# A nanobody against a bacterial peptidase M15A domain protein

The target was a bacterial Peptidase M15A C-terminal domain-containing protein, or possibly one domain of it: MITLTEYYMGRDREFPEEFEGANVEHNAKFLLHQVNGLLKSLNIDNVEVRSGWRPRVINEKVGGSSRSYHIVGRAIDIADPLGGLGIILSQNPEKLRAHQLWLEDPQKTKTWVHLDNGIRKDRESRIFLP

The starting binder was a 123-residue nanobody (VHH): QVQLVETGGGLVQAGGSLRLSCVASGGAFFDLHAGWFRQAPGKERDFVAGIRLNIQMFYYQDSVKGRFTISRDNAKNTVYLQMNSLKPEDTAVYYCKAKADSKSTVGDEEMVWGRGTLVTVSS

This is the structural model for those sequences.
């Protein structure tokens, strides 16, 4: 299961004012409840966090959108070098919906999966294009 | 350069078992990310099972959960797929996929495919 420590990647200590100001702890606790619930429903125990909370400076350095849900603790990237997790998630839209999660199209992310709890028009697939 | 060789395919009746092997050479096994994919006639290649060796992650396609088990033998640089309770719909060419990068001073990931091994499950 993913911990808050893994999700913060030490950035909560490096950028404490932004961490507090963006309400990251509240958002991250809710996000990880949803994501860990999804992983448990798929019997997936161990994953590697590729990117968790991204302060604005880090988000800019990695080329992320200024509106990225990573900035506010509402998105996570999980490593997927084989592409298998992306396939599993895309084939289980009912589980994405049950945990109120959106999956970025795995064909666009390639070696990771992006999950967020952002607000979008409902789609049966629970997959979005960036 | 990592080379992947699959063995263990063949003809088996429904309800039977097979064990596929994928032997990796030319790379460090500790960095090897390995998975099994399959391609049935007229269909696209699909995911079957995966192992992330660095974090001991094991994961499976829903249709094979409880019947197939992925494992490894570190000493032999080999990843296995134990297939039990086989069904005619498991008929496919099975491919091993693994990470080619054995060492990098600059992060570089390249995945390599084996040539495949045919599994035929008769009714």
């Amino acid at each position: 299961m993913i911990t808050l420590t893994e999700y913060y990647m030490g950035r909560d200590r490096e950028f404490p004012e932004e961490f507090e100001g963006a309400n990251v702890e509240h958002n991250a606790k809710f996000l990880l409840h949803q994501v860990n619930g999804l992983l448990k429903s798929l019997n997936i125990d161990n994953v590697e966090v590729r990117s968790g909370w991204r302060p604005r400076v880090i988000n800019e350095k990695v080329g992320g959108s200024s509106r990225s849900y990573h900035i506010v603790g509402r998105a996570i990237d999980i490593a997927d070098p084989l592409g298998g997790l992306g396939i599993i998630l895309s084939q289980n839209p009912e589980k994405l919906r049950a945990h109120q999660l959106w999956l970025e199209d795995p064909q666009k992310t390639k070696t990771w999966v992006h999950l967020d709890n952002g607000i979008r028009k409902d789609r049966e697939s629970r997959i979005f294009l960036p | 350069q990592v080379q992947l060789v699959e063995t263990g395919g063949g003809l088996v009746q429904a309800g039977g078992s097979l064990r596929l092997s994928c032997v990796a050479s030319g790379g460090a096994f500790f960095d090897l990310h390995a998975g099994w994919f399959r391609q049935a006639p007229g269909k696209e290649r699909d995911f079957v099972a995966g192992i992330r060796l660095n974090i001991q992650m094991f994961y499976y396609q829903d249709s094979v959960k409880g019947r197939f088990t992925i494992s490894r033998d570190n000493a032999k640089n080999t990843v296995y797929l134990q297939m039990n309770s086989l069904k005619p719909e498991d008929t496919a060419v099975y491919y091993c996929k693994a990470k080619a990068d054995s060492k990098s001073t600059v992060g570089d990931e390249e995945m390599v495919w084996g040539r495949g091994t045919l599994v035929t499950v008769s009714s």

Numbering runs sequentially along each chain and follows no antibody scheme. Every structure and effect on binding described here was computed from a modelled interface, and none was measured.

The site combined two target loops, around Asn46 and Pro81, with a helix carrying Gly84, Leu85, Ile87 and Ile88. In the starting model, the binder's framework residues Phe37 and Phe47 lay against the helix, as did Tyr59 of CDR2. Elsewhere in CDR2, Ile55 and Met57 met target Val47, and Arg52 formed a salt bridge with target Glu48. His33 of CDR1 and Lys97 and Met111 of CDR3 gathered around target Leu82.

## CDR1 beside target Leu82

The first variant, Gly35Ser in CDR1, was predicted to be severely damaging. Gly35 had only grazed target Leu82, and with serine there the nanobody could not be placed reliably. Glycine may have left room that even a small polar side chain would crowd.

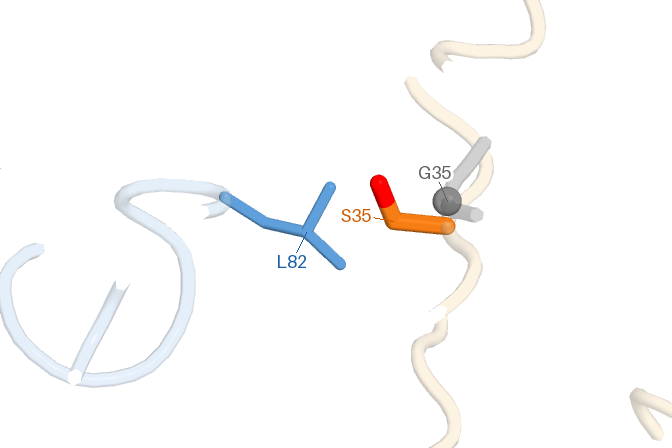
Gly35Ser laid onto the earlier pose near target Leu82, with the old residue in gray, the new one in orange and the target in blue. Dashes in these pictures mark polar contacts in a single prediction; the text counts only contacts that most of the models share.

Pairing Gly35Lys with Ile51Leu in CDR2 was also predicted to do severe damage. Both original residues had brushed target Leu82, and the variant had no trustworthy pose. A long, charged lysine would plausibly fit poorly where serine had failed, although its effect could not be separated from that of Leu51.

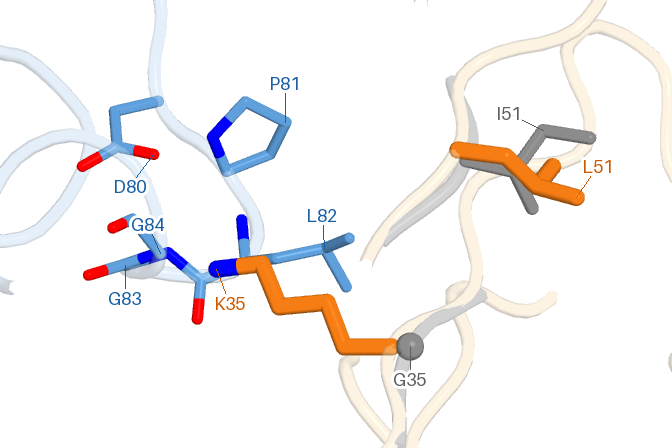
Gly35Lys and Ile51Leu laid onto the earlier pose, beside target residues Asp80 to Gly84.

## CDR2 across the helix and loops

Tyr59Leu in CDR2 was predicted to be strongly advantageous and became the running best. The tyrosine had rested on target Gly84 alone, whereas leucine also reached Ile44, Leu85 and Ile88. Its branched aliphatic side chain seemed to settle more fully into this hydrophobic patch in the setting of the starting design.

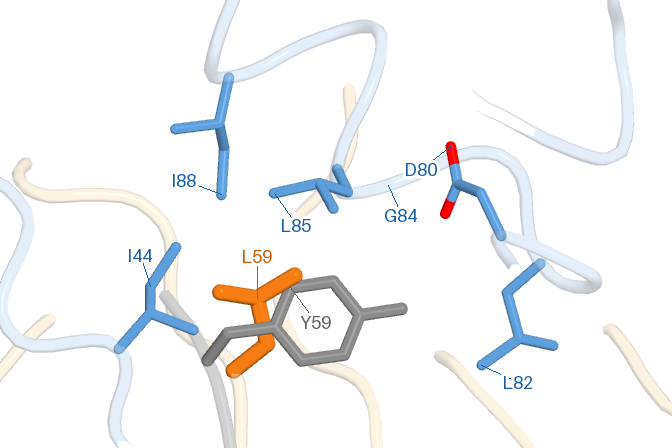
Tyr59Leu among target Ile44, Gly84, Leu85 and Ile88.

On that background, the binder's Arg52Lys was predicted to be tolerated, with no real gain, and was not kept. Lysine preserved the salt bridge to target Glu48 but gave up arginine's contact with Pro81. Binder Ile55 also lost its hold on target Asn46 and Val47, while binder Phe37, Met57 and Lys65 gained contacts with target Ile87, Val47 and Asn43, respectively. With the charge pair intact, these shifts may have cancelled out.

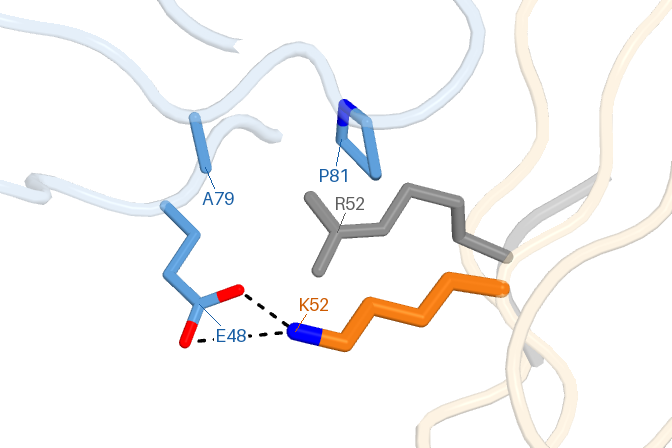
Arg52Lys with target Glu48, Ala79 and Pro81.

## CDR3 near target Thr111

The prediction for Asp108Tyr in CDR3 was neutral, so the running best stood. Aspartate had leaned on target Thr111, and tyrosine found no consistent partner, suggesting that the original contact contributed little.

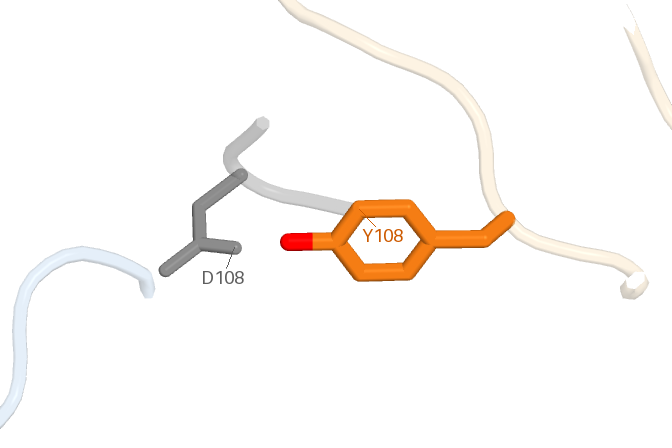
Asp108Tyr, with the earlier binder laid onto the new pose and no target residue near enough to draw.

## The hydrophobic patch and its surroundings

Leu59Ile in the binder was predicted to be damaging. Leucine's contacts with target Ile44, Gly84, Leu85 and Ile88 dwindled to a glancing touch on Ile88, although binder Phe37 gained a contact with target Ile87. Isoleucine is similarly hydrophobic but branches closer to the backbone, so shape was the likely problem.

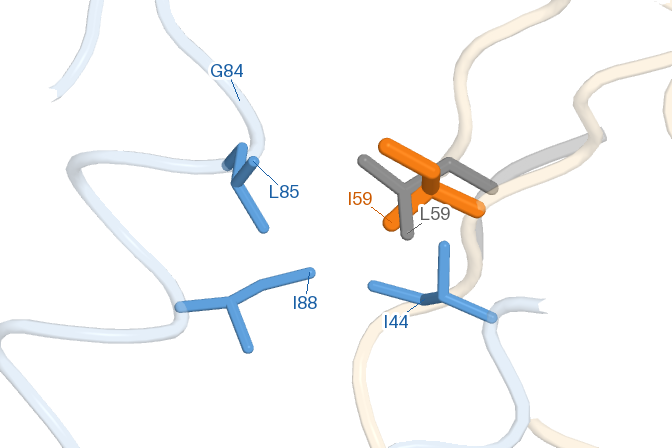
Leu59Ile facing target Ile44, Gly84, Leu85 and Ile88.

Together, Ile55Arg in CDR2 and Met111Leu in CDR3 came out as damaging in the prediction. Ile55 had made a backbone hydrogen bond to target Asn46 and lain against Val47. Arginine hydrogen-bonded to the backbone of both and rested on Glu48. Meanwhile, Leu111 only skimmed target Pro81 and Leu82, where the longer, more flexible methionine had fitted against Leu82. That looser fit may have outweighed the new hydrogen bonds, but neither replacement was tested alone.

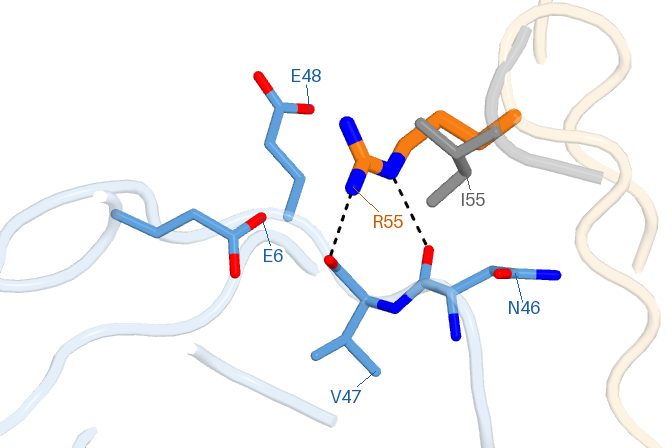
Ile55Arg with target Glu6, Asn46, Val47 and Glu48.

Asp108Asn in CDR3 was predicted to be tolerated without benefit, and was left behind. Like tyrosine, asparagine lost the contact with target Thr111. Neither that contact nor the negative charge appeared to matter much.

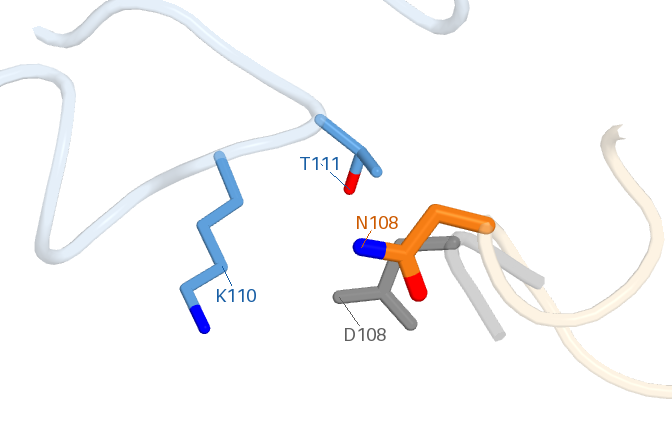
Asp108Asn near target Lys110 and Thr111.

The next variant combined His33Asp in CDR1 with Ile55Arg, and was predicted to be advantageous. Both replacements joined Leu59 in the running best. Asp33 kept histidine's contact with target Leu82 but not the one with Pro81. Arg55 again bonded to the backbone of target Asn46 and Val47 and lay against Glu48, and this time it also formed a salt bridge with Glu6. Binder Met57 gained a contact with target Val47 as well. A long, positive hydrogen-bond donor suits a surface of backbone carbonyls and acidic side chains, but the gain could only be assigned to the pair.

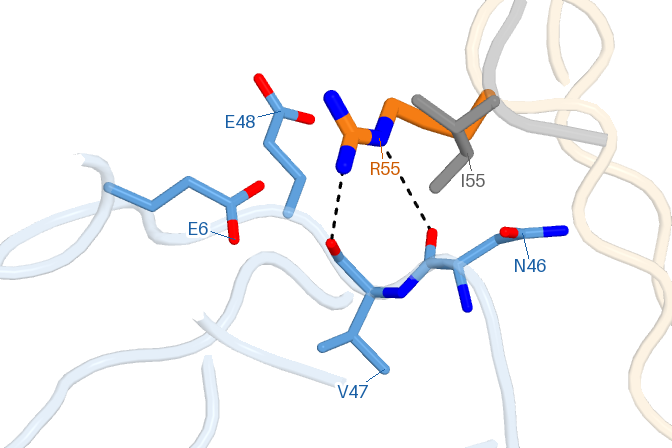
Ile55Arg beside target Glu6 and the loop from Asn46 to Glu48.

## CDR2 from target Ile44 to Ile88

Leu59Ala, made in this new running best, was predicted to be highly damaging. No reliable pose emerged. A lone methyl group presumably could not span the target surface from Ile44 to Ile88 that leucine had covered.

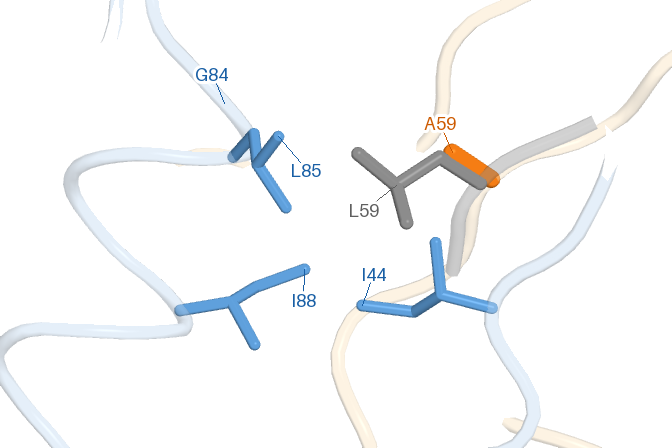
Leu59Ala laid onto the earlier pose, with target Ile44, Gly84, Leu85 and Ile88.

Damage was also predicted when the binder carried Arg55Pro with Leu59Ile. Proline, which cannot donate a hydrogen bond, kept none of arginine's contacts, and the neighbouring Gln56 lost its backbone hydrogen bond to target Asn46. Ile59 still reached target Ile44, Leu85 and Ile88 but no longer Gly84. New contacts from binder Lys65 to target Asn43 and from binder Lys97 to target Leu82 evidently did not compensate. Either replacement could have contributed to the loss.

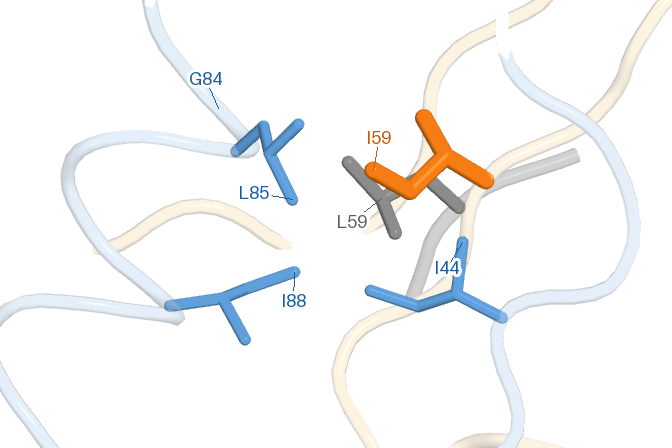
Leu59Ile with target Ile44, Gly84, Leu85 and Ile88.

The binder replacement Leu59Phe was predicted to be severely damaging. The complex could no longer be modelled with confidence, leaving no new contacts to inspect. Hydrophobicity alone was apparently not enough to stand in for leucine on the target helix.

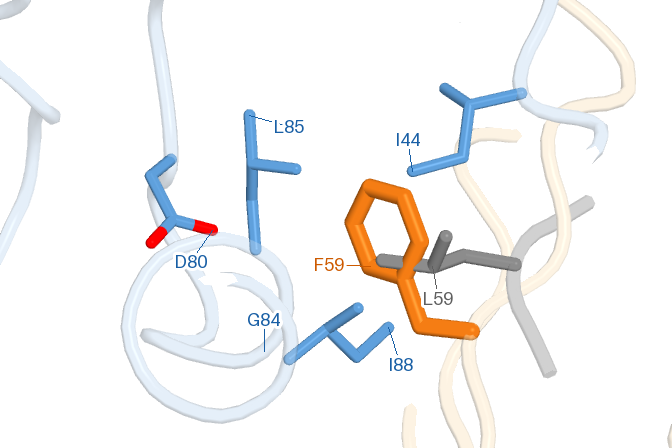
Leu59Phe near target Ile44, Asp80, Gly84, Leu85 and Ile88.

For Gly50Phe in CDR2, the predicted damage was again large. Glycine had scarcely reached target Leu82, whereas phenylalanine pressed on both Pro81 and Leu82. The added contacts did not explain the loss, though the ring may have crowded a place where the two proteins needed to approach closely.

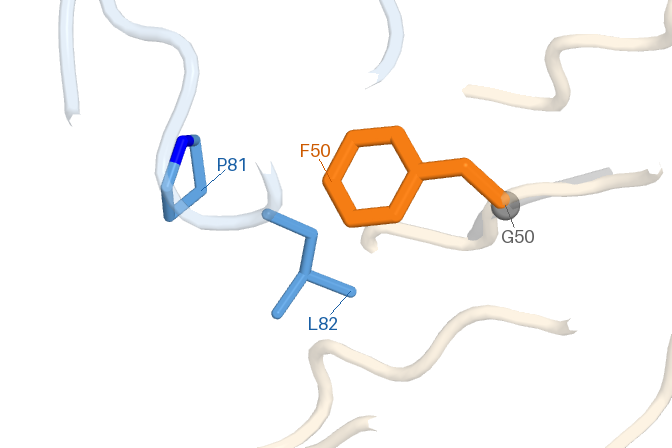
Gly50Phe beside target Pro81 and Leu82.

Leu59Asp in the binder was predicted to be strongly damaging, and it yielded no dependable pose. Putting a short, charged side chain against target Ile44, Leu85 and Ile88 would probably sacrifice leucine's packing and strip water from the carboxylate with little in return.

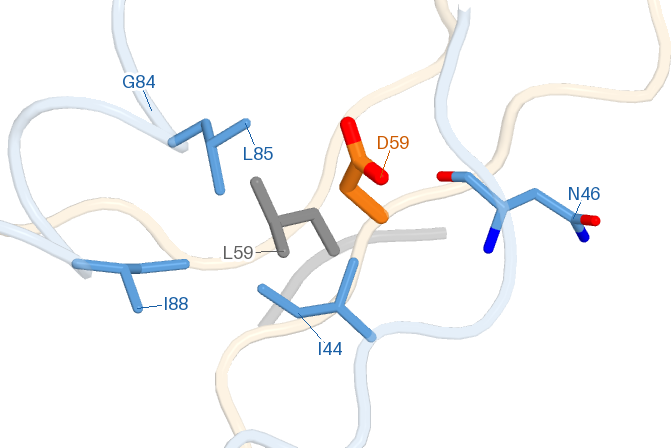
Leu59Asp with target Ile44, Asn46, Gly84, Leu85 and Ile88.

Leu59Tyr, which restored the binder's original residue, was predicted to be advantageous and became the running best. Tyrosine lacked leucine's contact with target Ile44, but it now lay against Gly84, Leu85 and Ile88, having reached only Gly84 at the start. Asp33 and Arg55 were the only other differences from that design, so one or both may have shifted how the ring met the helix. The contacts did not reveal why tyrosine surpassed leucine here, or why it fared so differently from phenylalanine, which lacks only its hydroxyl.

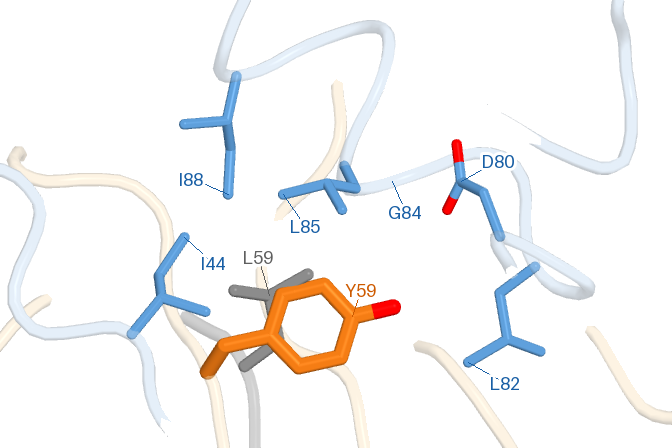
Leu59Tyr among target Ile44, Asp80, Leu82, Gly84, Leu85 and Ile88.

## The whole interface

That last variant was the best design overall. It differed from the start only by His33Asp and Ile55Arg, yet was predicted to bind far better.

Its sequence was: QVQLVETGGGLVQAGGSLRLSCVASGGAFFDLDAGWFRQAPGKERDFVAGIRLNRQMFYYQDSVKGRFTISRDNAKNTVYLQMNSLKPEDTAVYYCKAKADSKSTVGDEEMVWGRGTLVTVSS

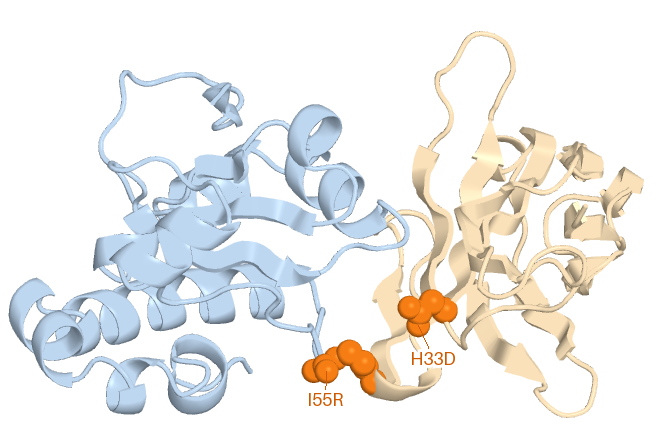
The final complex, with the target in pale blue, the binder in pale orange and the side chains that differ from the start as orange spheres.

In this confidently modelled complex, binder Phe37, Phe47 and Tyr59 covered the hydrophobic face of the target helix, while binder Asp46 and Gln61 hydrogen-bonded to target Gln91. Binder Arg55, Gln56 and Met57 engaged the target loop at Asn46 and Val47, although the salt bridge to Glu6 was no longer evident. Binder Arg52 paired with target Glu48, and binder Lys97 and Met111 held target Leu82 through a backbone hydrogen bond and packing, respectively.

The predictions thus favored a binder with closely fitted hydrophobic side chains on the helix and hydrogen-bond donors along the adjacent loops. Position 59 was selective and depended on its context, preferring leucine over tyrosine alongside His33 and Ile55, but tyrosine alongside the favored pair of Asp33 and Arg55. Either arginine or lysine served at 52, and position 108 accepted both replacements tried. The predictions argued against alanine, aspartate, isoleucine or phenylalanine at 59, and for keeping glycine at 35 and 50, next to target Leu82. Less certainly, since the evidence came from paired replacements, they also favored keeping methionine at 111 and avoiding proline at 55.